Designing a Minibinder for the Cell Division Protein ZapA

The binder covers a mostly helical surface of ZapA from Nitrososphaerota, where aromatic and aliphatic side chains lie among serines and charged residues. All structures and changes in binding described here come from computation, not experiment.

Target sequence: MIKEKIKVNNRSYDISLNEQTQMYAMKLRRLYQQSYSDMDSFDEVSSEISSTISNLLKHAASPEVREDDMDGVIQQILKMYEKSVKK

Starting binder, 94 residues long and the first lead: MEEVLRRVGRYMYAPALAGFLRKFFEEKPEEAREAGISREDAEYLIRELDKFEGADEVTVEDLLKVFSGISEESRRALERILEKMARKFEEAAQ

Folding the sequences together gives this model.
């Protein structure tokens, strides 16, 4: 398990990556790396991205992530995940 | 432009959005043109967004700076694309 306290927009979040939340982080990274051939295929991918983000933030971050902080928290979580898999 | 970009960014953080837009302009140039983005501006966006590949950090401000380099007409078209993306994410998040 990886635990870290991060600060986004002067708000602190405790991030905890266990096996489950690492799987959500991996899935999110894969969804972002997919090649899209048109905007019609985006509907399905957008639904999976939204669901994966909801699950990731719900289980990995405390307190509940404010909407204005989501991009920063996601970025930090993905950085934590990437460091863990490179070793 | 900034508002809609931050709305999309809640679901597709800046590095991912840069990659998505670059691939969109590379793979669907006719769709981009039909939306109102000139060929010249689409090619410019591809070049500038490619610079973020592998970048340590990409921010919304970095994207706004790139978007300031295209015509007002193309920027309005890009804003409409981003609005559609934001609404798709927000609807899926319900």
């Amino acid at each position: 398990m990886i635990k870290e306290k991060i600060k986004v927009n002067n708000r602190s979040y405790d991030i905890s990556l266990n096996e489950q939340t690492q799987m959500y982080a991996m899935k999110l990274r894969r969804l972002y790396q997919q090649s899209y051939s048109d905007m019609d295929s985006f509907d399905e991918v957008s639904s999976e991205i939204s669901s994966t983000i909801s699950n990731l933030l719900k289980h990995a971050a405390s307190p509940e992530v404010r909407e204005d902080d989501m991009d920063g928290v996601i970025q930090q979580i993905l950085k934590m995940y990437e460091k863990s898999v490179k070793k | 432009m900034e508002e809609v970009l931050r709305r999309v960014g809640r679901y597709m953080y800046a590095p991912a959005l840069a990659g998505f837009l670059r691939k969109f302009f590379e793979e669907k140039p006719e769709e981009a043109r039909e939306a109102g983005i000139s060929r010249e501006d689409a090619e410019y966006l591809i070049r500038e967004l490619d610079k973020f590949e592998g970048a340590d950090e990409v921010t919304v401000e970095d994207l706004l700076k790139v978007f300031s380099g295209i015509s007002e007409e193309s920027r309005r078209a890009l804003e409409r694309i981003l609005e559609k993306m934001a609404r798709k994410f927000e609807e899926a998040a319900q």

Round 1. A quick check on binder mutations Met12→Gly/Tyr13→Leu: gain, loss, or wash?

Prediction: Loss. In the current lead, both loop residues rest on target Tyr32, and binder Tyr13 also reaches target Asp71, Gln75 and Leu78. The variant cannot be placed reliably. Lost packing and a floppier loop are plausible causes, but neither mutation can be singled out.

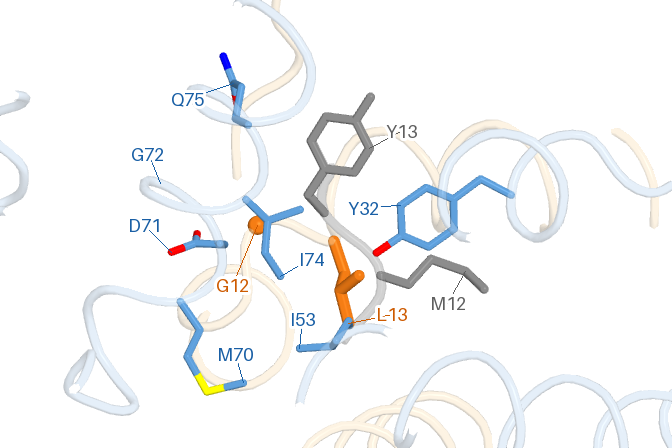
Met12→Gly/Tyr13→Leu laid onto the earlier pose near target Tyr32, Asp71 and Gln75, with old side chains gray, new ones orange and target residues blue. The close-ups each come from a single predicted structure, whose polar contacts are dashed; a bond that most other predictions lack is treated as absent in the text.

Round 2. Following Phe89→Asn, how does the binder compare with the current lead?

Prediction: It binds worse. Binder Phe89, in helix 6, lies against target Phe42, Ser46 and Ile49 and makes a backbone hydrogen bond to target Ser50. No dependable pose emerges with asparagine, which is probably too small and polar for this largely hydrophobic patch.

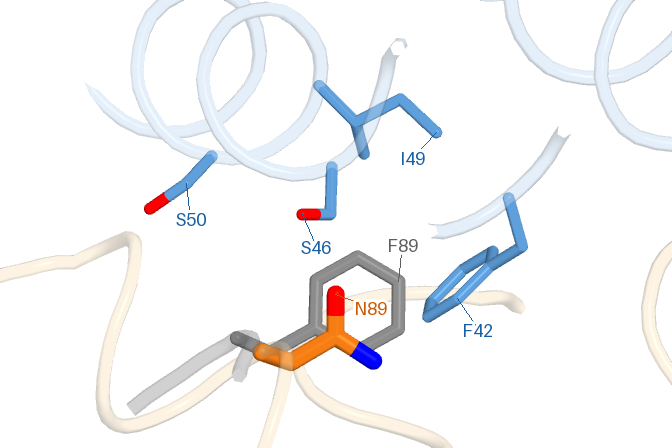
Phe89→Asn beside target Phe42, Ser46, Ile49 and Ser50.

Round 3. If the current lead acquires Arg10→Trp/Ala92→Tyr, which way does binding move?

Prediction: Downward, most likely. Binder Arg10, in helix 1, forms salt bridges with target Glu67 and Asp68, while Ala92, in binder helix 6, sits against target Ser47. The variant's placement is uncertain. Losing the positive charge, adding bulky rings, or both could be responsible.

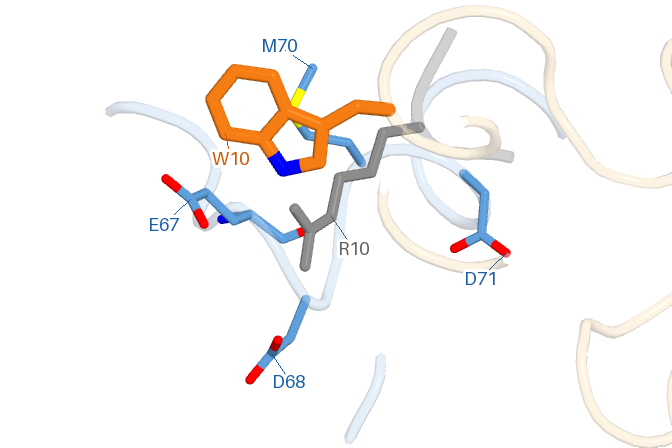
Arg10→Trp near target Glu67, Asp68, Met70 and Asp71.

Round 4. What is the consequence of Lys28→Val/Glu57→Asp for binding?

Prediction: Essentially unaltered binding, so the lead stays. Both are binder loop positions. Valine keeps lysine's contact with target Ser37 but not Asp38, and the shorter aspartate gives up a salt bridge to target Lys79, only grazing Gln75. New hydrogen bonds from binder Lys23 to the backbone of target Gln33 and Gln34 may compensate.

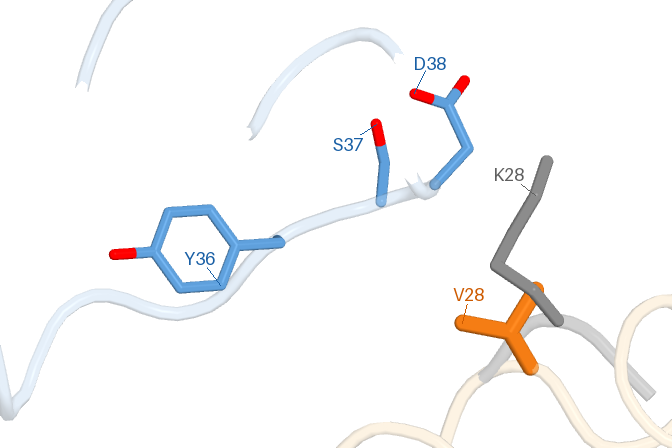
Lys28→Val near target Tyr36, Ser37 and Asp38.

Round 5. How does Tyr11→Phe fare against ZapA compared with the current lead?

Prediction: About equally, and it is not kept. In binder helix 1, either residue leans on target Ser50 and hydrogen-bonds through its backbone to target Tyr32. The tyrosine hydroxyl therefore seems dispensable.

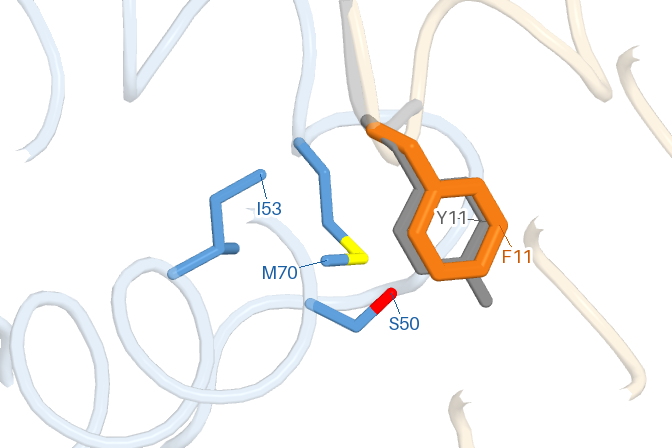
Tyr11→Phe beside target Ser50, Ile53 and Met70.

Round 6. Is Ala14→Ser/Pro15→Thr a gain, a loss, or a wash?

Prediction: Gain, and the pair is carried forward. Neither original residue in binder helix 2 touches the target steadily. Serine now hydrogen-bonds to target Asp71 through both backbone and side chain, and threonine bonds to target Gln75. Small hydroxyl side chains appear to suit this polar stretch, although each mutation's share is unknown.

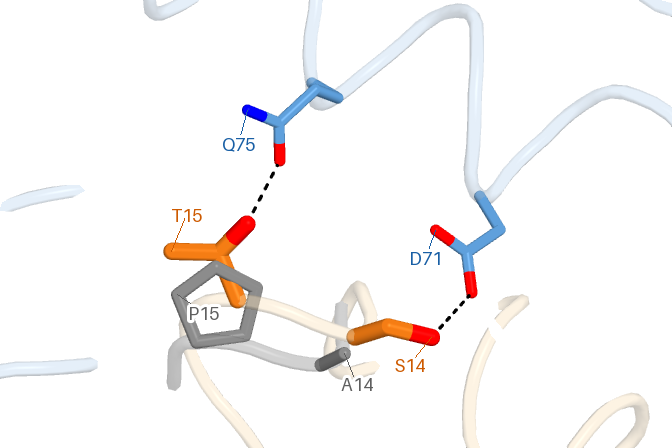
Ala14→Ser/Pro15→Thr with target Asp71 and Gln75.

Round 7. After Ala92→Leu, how does binding compare with that of the current lead?

Prediction: It is weaker. Leucine retains alanine's contact with target Ser47 and adds Ser46, while binder Phe89 loses its backbone hydrogen bond to target Ser50. The larger side chain may nudge helix 6 out of position, so extra contact need not mean a better fit.

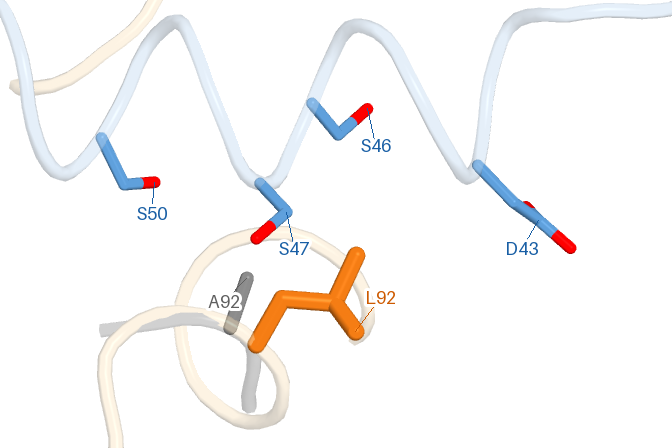
Ala92→Leu near target Asp43, Ser46, Ser47 and Ser50.

Round 8. Suppose the current lead takes on Phe20→Val/Val60→Phe: where does binding go?

Prediction: Sharply downward, with no trustworthy pose. Phe20, in binder helix 2, nestles among target Ser35, Tyr36, Met39 and Phe42, whereas Val60, in binder helix 5, only brushes target Asp71. Valine probably cannot fill the space the ring leaves, and a new ring at position 60 might also crowd its neighbours.

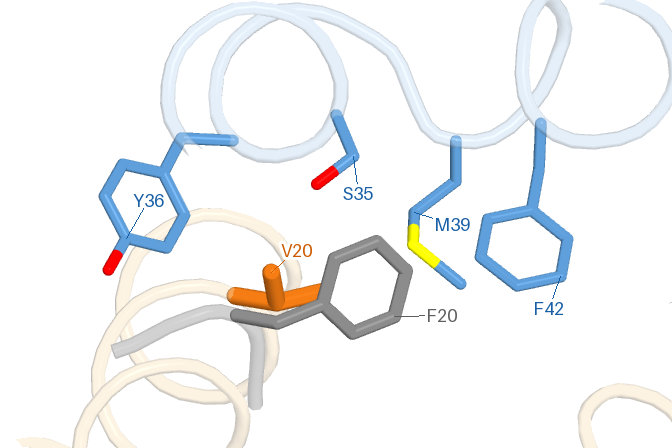
Phe20→Val among target Ser35, Tyr36, Met39 and Phe42.

Round 9. In brief, what does Gly19→Met do to binding?

Prediction: It leaves binding about the same and is not adopted. Glycine in binder helix 2 scarcely reaches target Tyr36, while methionine lies against it. The cost of ordering a flexible side chain may cancel the benefit of that contact.

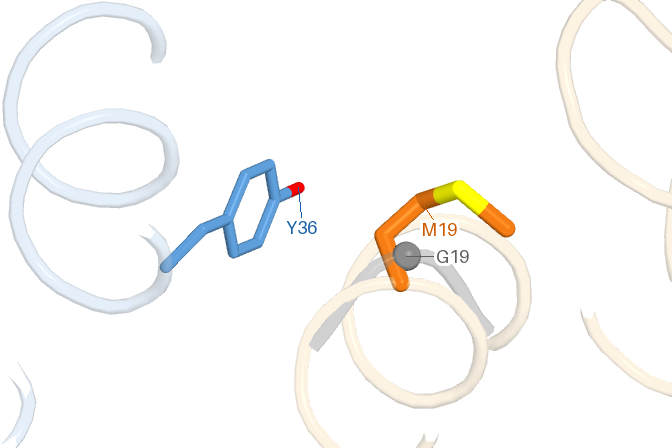
Gly19→Met beside target Tyr36.

Round 10. How does Asp56→Glu/Glu57→Lys fare relative to the current lead?

Prediction: It fares worse. Binder loop position 56 keeps its salt bridge with target Lys79 but loses a backbone hydrogen bond to target Gln75, which position 57 still touches. The missing bond could matter, as could placing a positive charge near target Lys79.

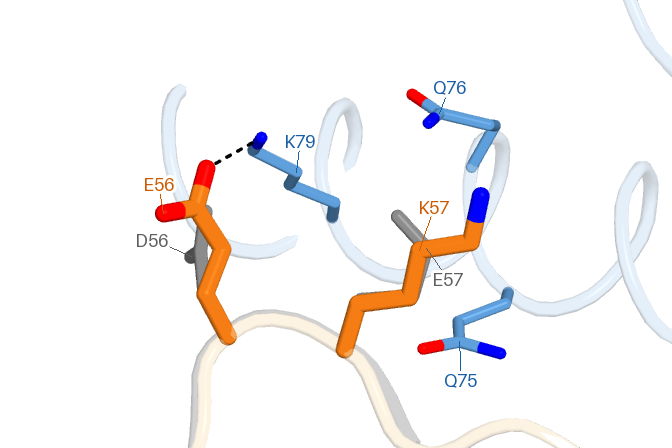
Asp56→Glu/Glu57→Lys near target Gln75, Gln76 and Lys79.

Round 11. A quick check on Tyr11→Asp: gain, loss, or wash?

Prediction: A large loss. Aspartate preserves the backbone bond to target Tyr32 but replaces packing against target Ser50 with a hydrogen bond. Since phenylalanine is tolerated here, the ring is probably what counts. Partly burying a charge is also likely to cost more than a hydrogen bond repays.

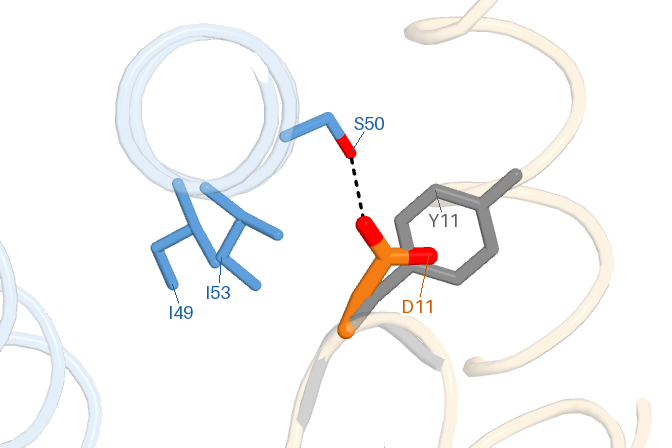
Tyr11→Asp near target Ile49, Ser50 and Ile53.

Round 12. Following Tyr11→Gln/Phe89→Ile, how does the binder compare with the current lead?

Prediction: It binds far worse. The binder gives up the ring facing target Ser50 and the ring covering target Phe42, Ser46 and Ile49. Its new contacts are too uncertain to read. Lost aromatic packing fits the earlier results at both positions, though the effects cannot be separated.

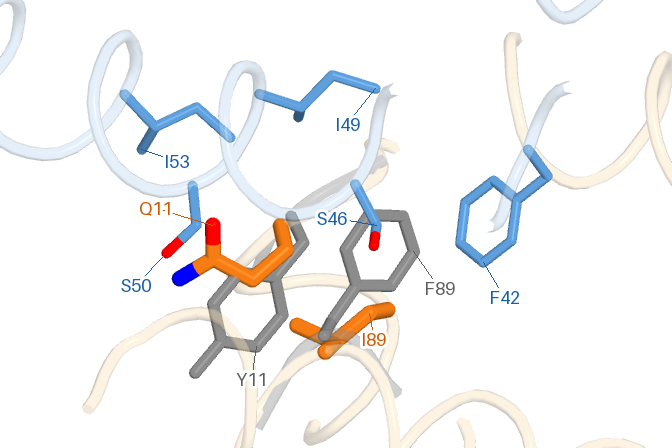
Tyr11→Gln/Phe89→Ile with target Phe42, Ser46, Ile49, Ser50 and Ile53.

Round 13. If Phe24→Leu/Phe89→Pro enters the current lead, which way does binding move?

Prediction: Downward, most likely. In binder helix 2, position 24 leaves target Met39 and merely skims Ser37 and Asp38. Proline at 89 still meets target Phe42 and Ser46 but loses Ile49 and the backbone bond to Ser50. Reduced packing at either site may contribute, and proline may also distort helix 6.

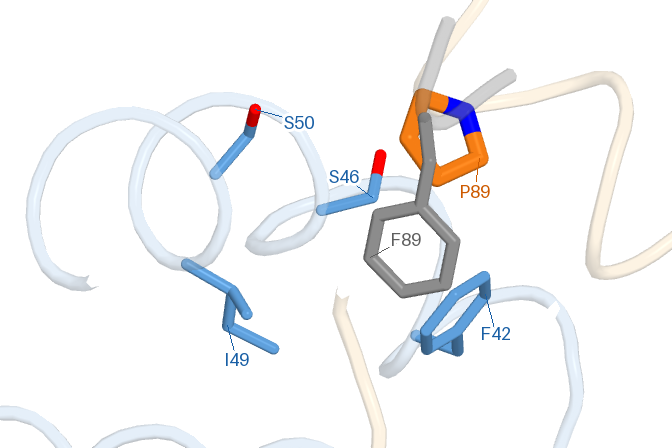
Phe89→Pro beside target Phe42, Ser46, Ile49 and Ser50.

Round 14. What is the consequence of Phe52→Leu for binding?

Prediction: Enhanced binding, making this the current lead. Neither residue at this site in binder helix 4 has a lasting target contact, so local contacts do not explain the result. Elsewhere, binder Asp56 and Val58 gain backbone hydrogen bonds to target Lys79 and Gln75, respectively, while binder Phe89 loses its bond to target Ser50. Repacking within the binder may reposition the nearby loop.

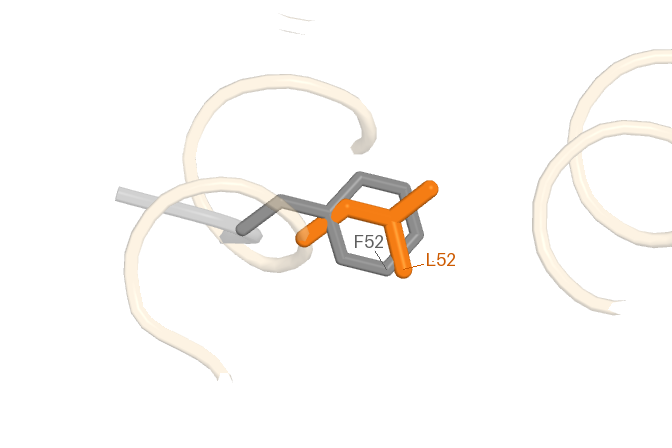
Phe52→Leu, with no target residue close enough to be drawn.

Round 15. How does Phe89→Gln fare compared with the current lead?

Prediction: It fares much worse. Glutamine gains hydrogen bonds to target Ser46 and Ser50 but loses contact with Ile49. Binder Phe20 also parts from target Phe42, and binder Phe24 from target Met39. Polar bonds apparently cannot replace a ring that helps hold this hydrophobic cluster together.

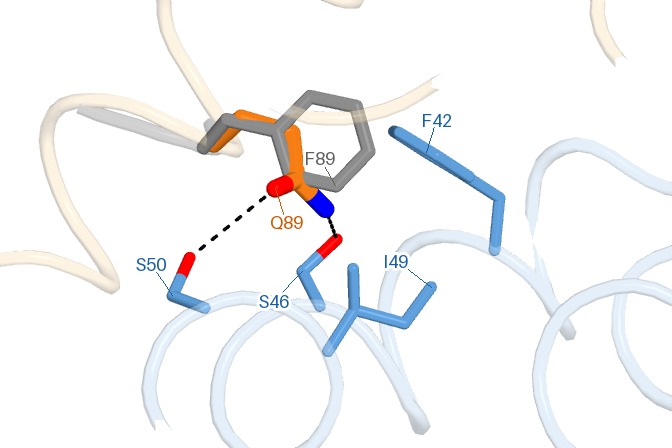
Phe89→Gln beside target Phe42, Ser46, Ile49 and Ser50.

Round 16. Is Gly9→Thr a gain, a loss, or a wash?

Prediction: Gain, and it is kept. Glycine in binder helix 1 hardly reaches target Met70 and Asp71, whereas threonine settles against Asp71. Binder Phe89 regains its backbone bond to target Ser50, although binder Thr15 loses its bond to target Gln75. Filling a small gap is a plausible reason for the improvement.

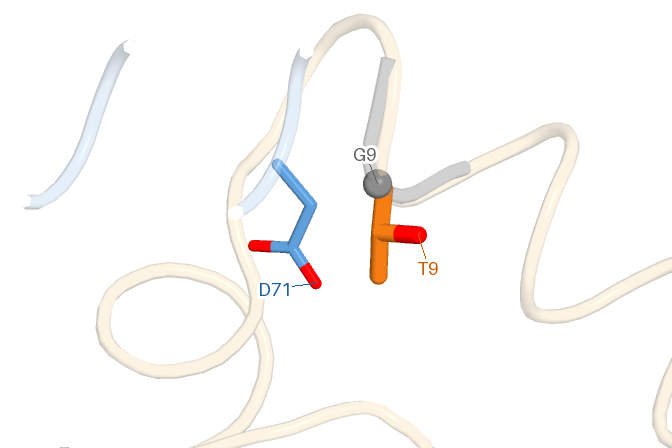
Gly9→Thr beside target Asp71.

The best design overall carries Gly9→Thr/Ala14→Ser/Pro15→Thr/Phe52→Leu. It is predicted to bind far better than the starting design, with a confidently modelled interface.

Final sequence: MEEVLRRVTRYMYSTALAGFLRKFFEEKPEEAREAGISREDAEYLIRELDKLEGADEVTVEDLLKVFSGISEESRRALERILEKMARKFEEAAQ

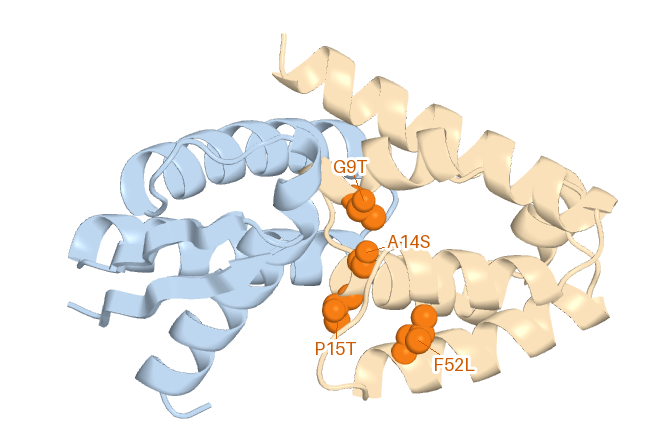
The final complex, with the target pale blue, the binder pale orange and side chains that differ from the start shown as orange spheres.

The predictions favor a binder that covers ZapA's hydrophobic surface with aromatic rings. The evidence is clearest for binder Phe89, over target Phe42 and Ile49, and for tyrosine or phenylalanine at binder position 11, against target Ser50. Binder Tyr13, Phe20 and Phe24, which cover target Tyr32, Tyr36 and Met39, also look worth keeping, as does binder Arg10 opposite target Glu67, though these are changed only alongside other mutations.

Around target Asp71 and Gln75, the predictions favor small hydroxyl side chains: threonine at binder position 9 and the Ser14/Thr15 pair. Leucine at binder position 52 seems to help indirectly. They disfavor trading the rings at 11 and 89 for polar side chains, even ones that form hydrogen bonds, as well as adding bulk at 92 or combining glutamate at 56 with lysine at 57.